# Design review: a minibinder against a Bacteroidales PASTA domain-containing protein

The binder covered a mixed surface on its target, a PASTA domain-containing protein from Bacteroidales. Aliphatic side chains from a helix and nearby strands formed a hydrophobic patch, accompanied by several lysines and by loops rich in asparagine and other polar residues. All structures and outcomes described here were computed, so they remain predictions that no experiment has checked.

Target sequence: MKRKFQNYGGDRHCTTMPPVKVTGGFTLNPAQTNLTAGAVVPFGTLAYVDEATRLATLIKSARVVAIAGDTKKVTLEADEFSKPLFIVGDIVAKDLAATLAVCPKITAVANTEAGVQITLNKAIEGLTVGDALFEVVANEANVKLVAEPNSITIGEGSDAEIKEELADTGIDVTRDSGNGEVYARRVPPVPATLMEGSLLKGTKVSYTNSR

Starting binder, 94 residues: SRAYERTLRRYARELLEAVREEIPAISEETVRELLEVIVREHRLMGGEMSGDPVVPYLAVLQDDEADQERLAASPRLKERAAEVVAAWLEAHSQ

Backbone model:
């Protein structure tokens, strides 16, 4: 079924029913300095929130929609409501079981008609269209996510815009999709190892592949 | 801030000298990027770092396999990098 309604100002309709918002909200972790002021956090971005500090750390991910003949250039899914948060200097992997040494660094980011094109300092072996890329950090010789997510973000548009000071950026999250489901194809991808059935591990956030 | 940027540049130059013994052409900008990744990881992990990240991160920044092998085989670089990074993290923790 096609989308029935599109809200003015950027509502992408990423869920079948309203999720349960965590009361009080959070602030972006100012230590996460690889975020760009003016960028909009896509609805459904994986996040780790700390209840004691009220800080949120974002886990960056996006889907591959094209790979250039130069296999170091990869185009990521993007539209006017949702753009990948990757910046130059981010290290990415398609597989969280990878060693750090094979994971490339982003050396350029460009908007294109087909999406956001990133340039890598080396190719990712076996990368294909439809794969997801995740920001990773070192785990000795291996990799891990920047944090283990315990929620997803639910703000949209100006409510999810990253401010010049990260400490001034409020962000809302959910740990419970409520009576609905998140449209998996309309939000940033989730690593398969973090899924338990249709749920984000450790949460009540349920995903559907319907539409 | 200007103070943060001046200090980042100082520690990047200290690490750069040790890295250039193995990779003479490496840029100060690359070493600064390494320090920023390490500081970010340290702060996000609550002050704990897994292992020695310097040599693996330097390898990610190098496309040349011979350069990666030289970095990995240098115990002197590993020791110096750990010293510089620890000093940097202590000065800029919080």
């Amino acid at each position: 079924m096609k989308r029935k309604f599109q809200n003015y100002g950027g509502d992408r309709h990423c869920t079948t029913m309203p999720p349960v918002k965590v009361t009080g909200g959070f602030t972006l972790n100012p230590a996460q300095t690889n975020l760009t002021a003016g960028a909009v956090v896509p609805f459904g971005t994986l996040a780790y929130v700390d209840e004691a500090t009220r800080l949120a750390t974002l886990i960056k991910s996006a889907r591959v929609v094209a790979i250039a003949g130069d296999t170091k250039k990869v185009t990521l899914e993007a539209d006017e409501f949702s753009k990948p948060l990757f910046i130059v200097g981010d290290i990415v992997a398609k597989d969280l079981a990878a060693t750090l040494a094979v994971c490339p660094k982003i050396t350029a980011v460009a908007n294109t008609e087909a999406g956001v094109q990133i340039t890598l300092n080396k190719a990712i072996e076996g990368l294909t269209v439809g794969d997801a890329l995740f920001e990773v950090v070192a785990n000795e010789a291996n990799v891990k996510l920047v944090a283990e997510p315990n929620s997803i973000t639910i703000g949209e548009g100006s409510d999810a815009e990253i401010k010049e000071e990260l400490a001034d950026t409020g962000i809302d999250v959910t740990r419970d999709s409520g009576n609905g489901e998140v449209y998996a194809r309309r939000v940033p991808p989730v690593p398969a190892t973090l899924m338990e059935g249709s749920l984000l591990k450790g949460t009540k956030v349920s995903y559907t592949n319907s539409r | 801030s200007r103070a943060y940027e001046r200090t980042l540049r100082r520690y990047a130059r200290e690490l750069l000298e040790a890295v250039r013994e193995e990779i003479p052409a490496i840029s100060e900008e690359t070493v600064r990027e390494l320090l920023e990744v390490i500081v970010r990881e340290h702060r996000l992990m609550g002050g704990e770092m897994s292992g020695d990240p310097v040599v693996p991160y330097l390898a990610v920044l190098q496309d040349d396999e011979a350069d990666q092998e030289r970095l990995a085989a240098s115990p002197r670089l590993k020791e110096r990098a750990a010293e510089v990074v620890a000093a940097w993290l202590e000065a800029h923790s919080q």

The binder met this surface mainly through its second and third helices. Each mutant carried a substitution in the binder and was compared with the working design, meaning the best sequence up to that point.

## The lysine contact and the approach to helix 3

E33K reversed the charge of binder Glu33, a helix 2 residue that formed a salt bridge with target Lys105. The mutant was predicted to bind less tightly than the starting design. It could not be placed reliably on the target, but a likely cause was the exchange of an attractive ion pair for neighboring positive charges.

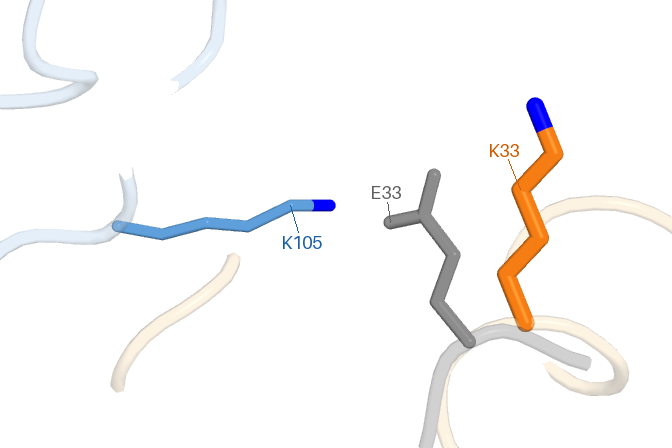
E33K beside target Lys105, with the old side chain in gray, the new one in orange and the target in blue, as in all close-ups. Dashes in these pictures mark polar contacts in a single prediction; the discussion ignores those that don't recur across predictions.

S50D put a carboxylate on binder Ser50, a loop residue that only grazed target Glu140. In the predictions it underperformed the working design, and no dependable binding arrangement emerged. Repulsion between the new aspartate and the target's glutamate was a plausible reason.

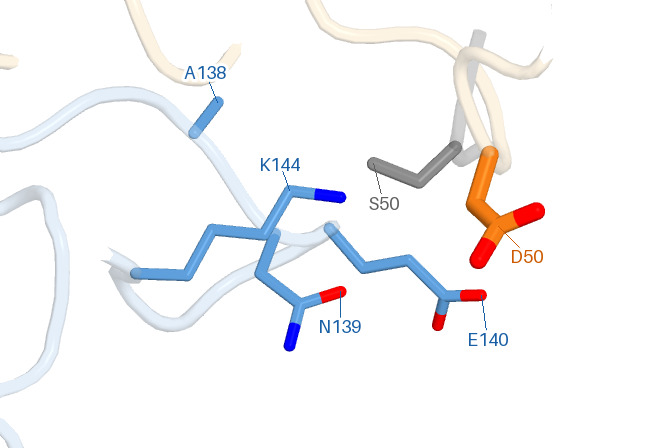
S50D with target Ala138, Asn139, Glu140 and Lys144.

P56N replaced binder Pro56, which rested against target Leu100 from helix 3. Predicted binding improved greatly, and the mutant became the working design. Asn56 hydrogen-bonded to the backbone of target Glu140, while binder Glu41 lost its packing against target Val137. An amide can donate a hydrogen bond where proline cannot, and removing proline may also have relaxed the helix.

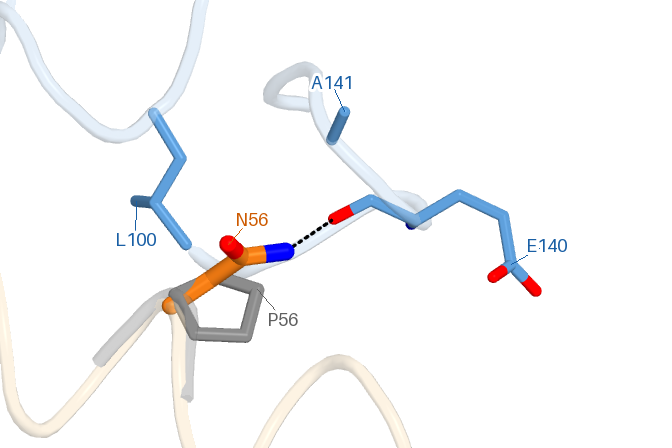
P56N with target Leu100, Glu140 and Ala141.

## Around target Ala138 and Lys144

E41L exchanged binder Glu41, on helix 2 and in marginal contact with target Ala138, for leucine. What it produced was much weaker predicted binding, with no trustworthy placement of the binder. So faint an original contact did not explain the loss, though this position may have needed a polar side chain.

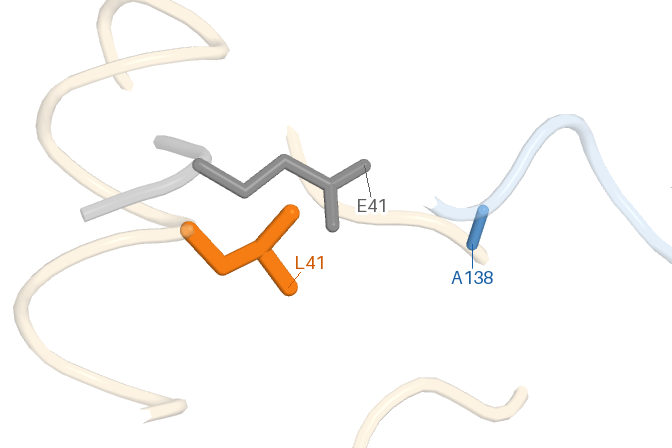
E41L laid onto the earlier design's pose, near target Ala138.

Y57F removed the hydroxyl of binder Tyr57. This helix 3 residue lay against target Ile91, Leu100 and Ala138 and hydrogen-bonded to the Ala138 backbone. The substitution made modelled binding far weaker and left the complex poorly defined. Since phenylalanine keeps the ring, the hydroxyl and its hydrogen bond were probably what mattered.

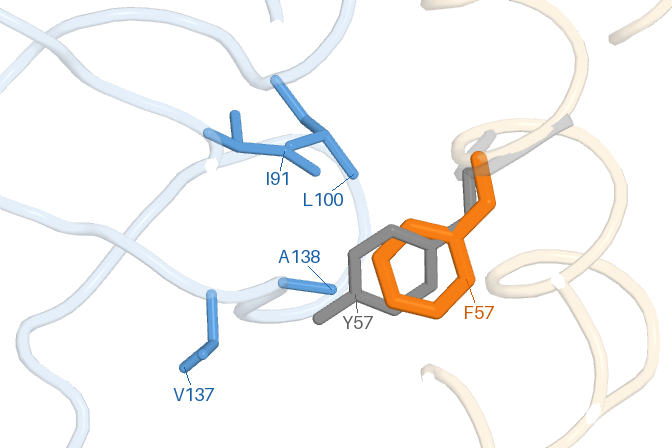
Y57F laid onto the earlier design's pose, among target Ile91, Leu100, Val137 and Ala138.

P53I replaced binder Pro53, early in helix 3, which just brushed target Ala138. The resulting complex was predicted to be much tighter, and P53I joined P56N in the working design. Ile53 itself only skimmed target Ala138 and Glu140, but other contacts shifted. Binder Glu41 regained target Val137, and the backbone of binder Val60 gained a hydrogen bond to target Lys122. Binder Asn56 traded its bond to target Glu140 for packing against Leu100, so that bond appeared dispensable. The benefit probably came from better seating of helix 3 without the proline.

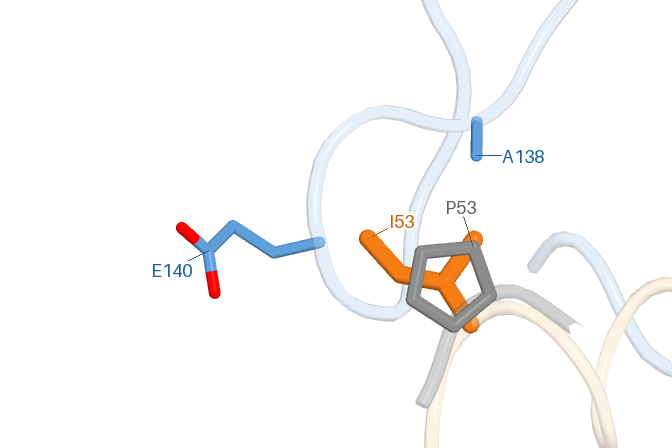
P53I with target Ala138 and Glu140.

M45D put a short acid in place of binder Met45, which reached from helix 2 to target Val137, Lys144 and Val146. In computed binding it fell far below the working design. Asp45 formed a salt bridge with target Lys144, and binder Arg40 and Leu44 picked up target Gln32 and Asn29, respectively. The ion pair apparently could not repay the loss of methionine's nonpolar contact and the cost of placing a charge near the valines.

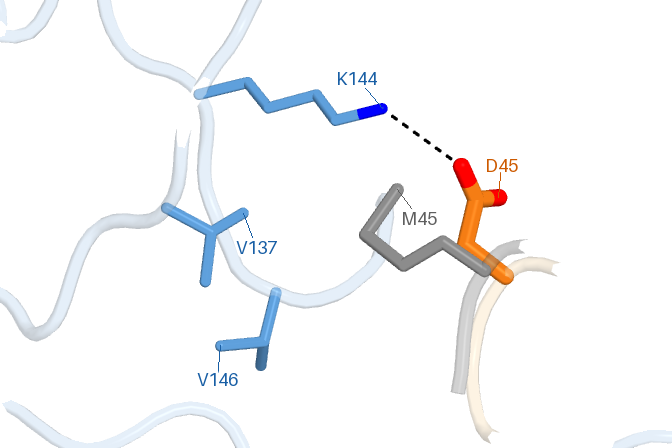
M45D with target Val137, Lys144 and Val146.

## Helix 3 and the loop beyond it

D63L changed binder Asp63, which sat in the loop after helix 3 and lightly touched target Asn121. Predicted binding deteriorated sharply. Leu63 found no lasting partner, and the backbones of binder Val60 and Gln62 lost their hydrogen bonds to target Lys122. The aspartate may have shaped the loop for those bonds, or helped attract the lysine.

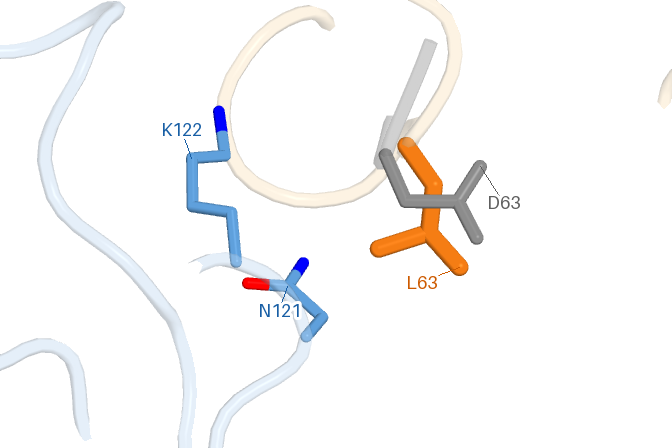
D63L with target Asn121 and Lys122.

Y57F was then made in the design carrying P53I+P56N, where binder Tyr57 still contacted target Ile91, Leu100 and Ala138 and bonded to the Ala138 backbone. The result was again much weaker predicted binding, without a reliable complex. The gain from P53I did not seem to lessen the dependence on the hydroxyl.

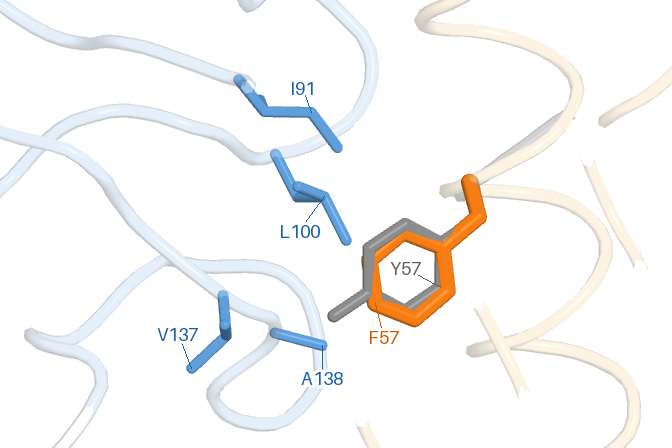
Y57F superimposed on the earlier design's pose, with target Ile91, Leu100, Val137 and Ala138.

## The Ala31 loop, Lys105 and the hydrophobic patch of the target

L44V shortened binder Leu44, which leaned from helix 2 onto target loop residues Ala31 and Gln32. It made no appreciable difference to predicted binding, and the working design kept leucine. Val44 touched the same residues, suggesting that a smaller aliphatic group was enough to cover this spot.

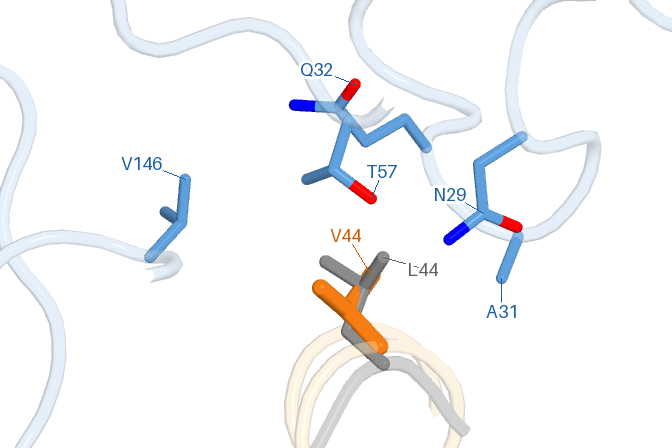
L44V with target Asn29, Ala31, Gln32, Thr57 and Val146.

E33M removed the charge of binder Glu33, which both lay against target Lys105 and formed a salt bridge with it. The mutant was expected to bind far less tightly than the working design. Met33 scarcely reached target Gly89 and Lys105. Helix 2 gained contacts with target Asn29, Ala31 and Gln32, but binder Ala59 left target Ala101, and binder Ala59 and Val60 lost their backbone bonds to target Lys122. Together with E33K, this pointed to a need for the negative charge, since even a neutral replacement was costly.

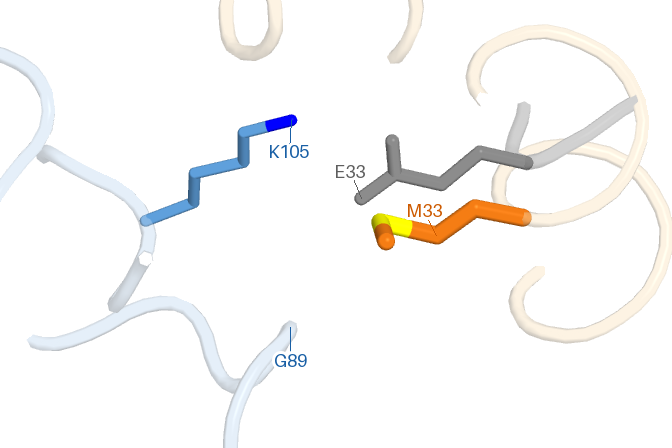
E33M with target Gly89 and Lys105.

V60F enlarged binder Val60, a helix 3 residue that nestled against target Ile91 and Leu100 while its backbone bonded to target Asn121 and Lys122. It underperformed the working design by a wide predicted margin, and its position on the target was uncertain. The phenyl ring was probably too bulky for a space that suited valine.

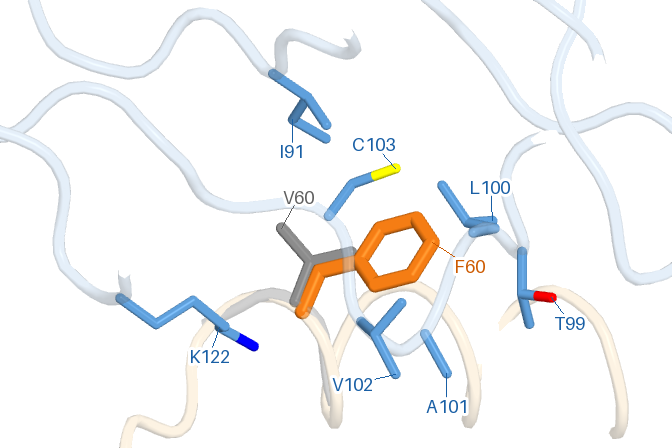
V60F laid onto the earlier design's pose, with target Ile91, Thr99 through Cys103, and Lys122.

L44E introduced an acid where binder Leu44 met target Ala31 and Gln32. Modelled binding deteriorated markedly, and no convincing complex formed. Given that valine was tolerated, the likely problem was the charge, as a carboxylate would have had to shed water against an uncharged stretch of loop.

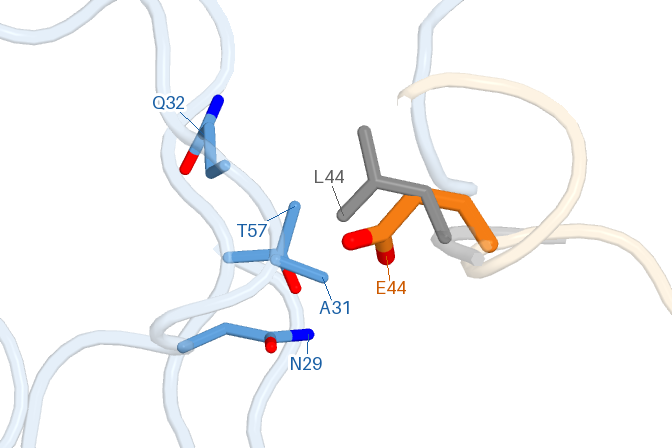
L44E laid onto the earlier design's pose, with target Asn29, Ala31, Gln32 and Thr57.

L61Q placed an amide at binder Leu61, which lay alongside target Lys105 from helix 3. What it produced was far weaker computed binding. Gln61 nevertheless kept the contact and added a hydrogen bond to the lysine, while binder Arg40 and Leu44 gained target Gln32 and Asn29, respectively. These contacts did not account for the decline. Leucine may have better suited the lysine's aliphatic stem, or supported the binder's own fold.

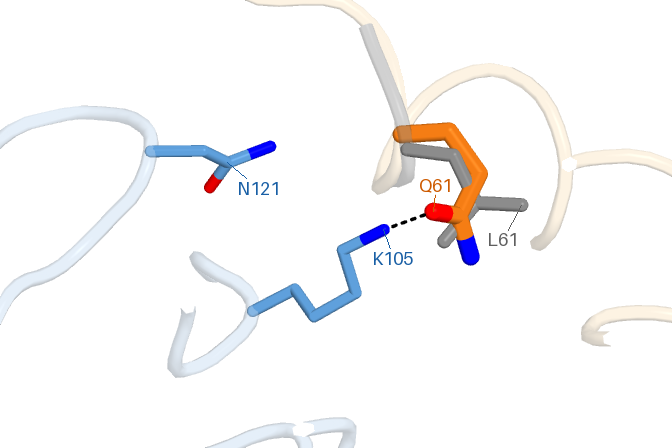
L61Q with target Lys105 and Asn121.

## Along the faces of helices 2 and 3

V37I added a carbon to binder Val37, a helix 2 residue with no persistent target contact. It made predicted binding stronger and was carried forward with P53I+P56N. Ile37 had no stable contact with the target either, so the interface offered no direct explanation. Better packing within the binder was one possibility.

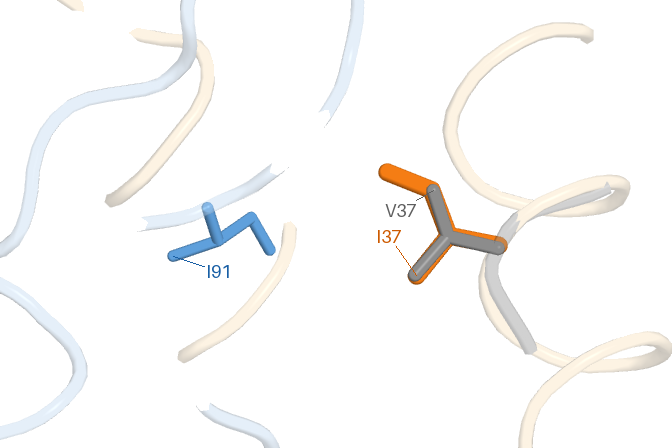
V37I with target Ile91.

Y57V put a small branched side chain in place of binder Tyr57, which spanned target Ile91, Leu100 and Ala138 and bonded to the Ala138 backbone. The complex was predicted to be much looser than that of the working design. Val57 only grazed target Leu100 and Ala138. Binder Asn56 lost target Leu100, and binder Ala59 lost target Ala101 and Lys122, although helix 2 gained contacts with target Asn29, Gln32 and Val146. Valine presumably suffered from the same missing hydroxyl as phenylalanine, and also lacked the reach to cover the patch.

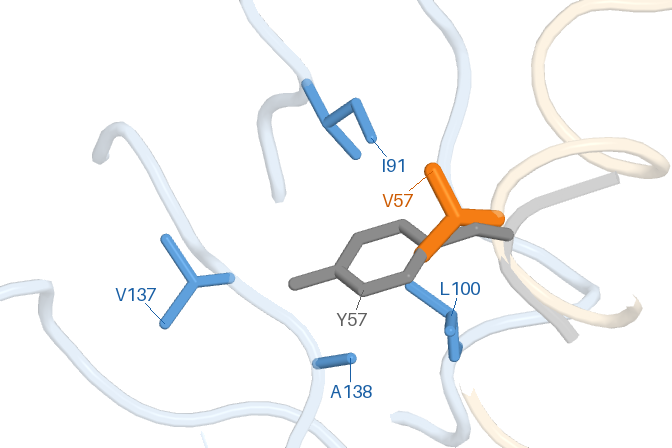
Y57V with target Ile91, Leu100, Val137 and Ala138.

A59I enlarged binder Ala59 on helix 3, which touched target Ala101 and bonded through its backbone to target Lys122. It roughly matched the working design in predicted binding and was not kept. Ile59 preserved both interactions, and binder Leu44, Ile53 and Val60 gained packing against target Asn29, Ala138 and Ala101, respectively. However, binder Val60 and Gln62 lost their backbone bonds to target Lys122, so gains and losses may have cancelled.

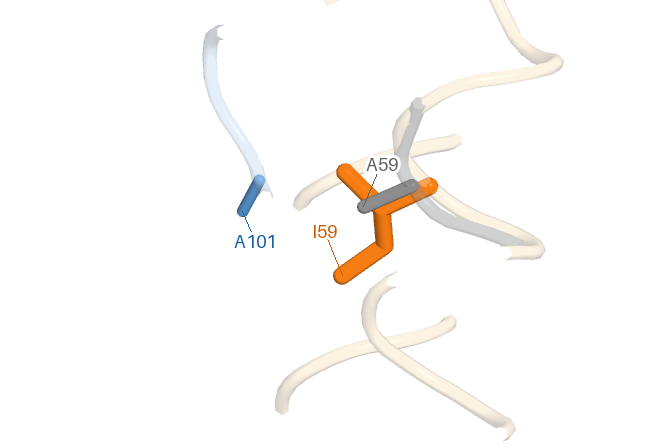
A59I with target Ala101.

R43K swapped binder Arg43, a helix 2 residue at the fringe of target Ala31, for another basic residue. Predicted binding held about steady, and arginine stayed. Lys43 made the same glancing contact, consistent with a peripheral position that accepted either side chain.

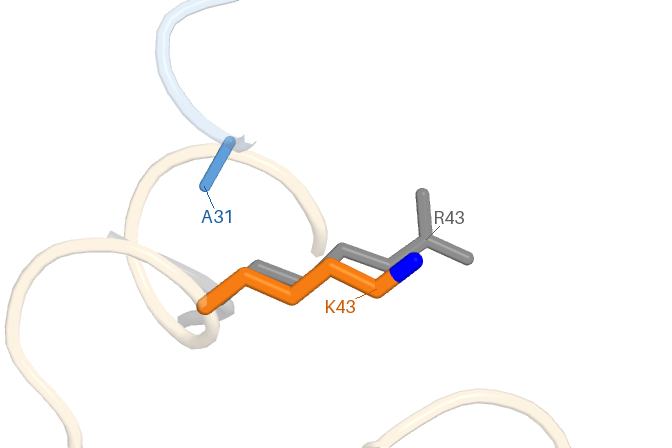
R43K with target Ala31.

## The interface as a whole

The best design overall was V37I+P53I+P56N. It was predicted to bind far better than the starting sequence, and its interface was modelled with confidence.

Its sequence: SRAYERTLRRYARELLEAVREEIPAISEETVRELLEIIVREHRLMGGEMSGDIVVNYLAVLQDDEADQERLAASPRLKERAAEVVAAWLEAHSQ

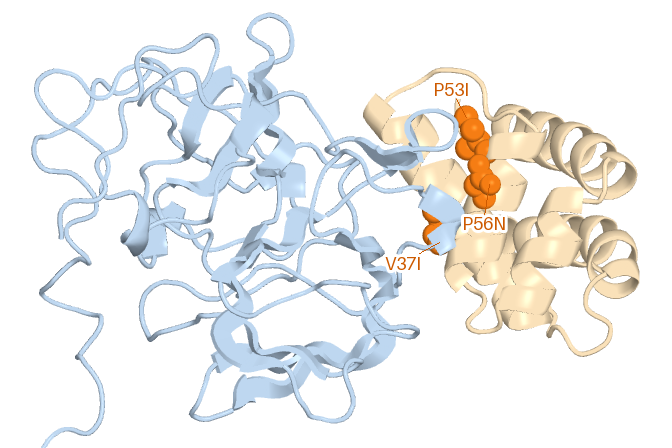
The whole final complex, with the target in pale blue, the binder in pale orange and the side chains changed by V37I+P53I+P56N as orange spheres.

The predictions favored a binder that laid helix 3 across target Ile91 and Leu100. Binder position 57 needed tyrosine, with its ring on the patch and its hydroxyl at the backbone of target Ala138. Position 60 preferred compact valine to phenylalanine, and position 61 preferred leucine to glutamine beside target Lys105. The backbones of binder Ala59, Val60 and Gln62 bonded to the target loop bearing Asn121 and Lys122, perhaps with help from binder Asp63. Isoleucine at 53 and asparagine at 56 were strongly favored over proline.

On helix 2, the predictions favored glutamate at 33 opposite target Lys105, an aliphatic residue at 44 against target Ala31 and Gln32, and methionine at 45 against target Val137 and Lys144. Binder Arg40 rested on target Asn34 but was never varied. Isoleucine was preferred at 37 and glutamate at 41, despite little direct contact. Across the binder, positions 43, 44 and 59 each tolerated a replacement of similar chemistry.

The changes to avoid were acids at binder positions 44, 45 and 50, loss of the acid at 33, leucine at 41 or 63, a bulky ring at 60, and loss of the hydroxyl at 57. A new salt bridge or hydrogen bond did not improve predicted binding when it came at the expense of the nonpolar side chain at 45 or 61.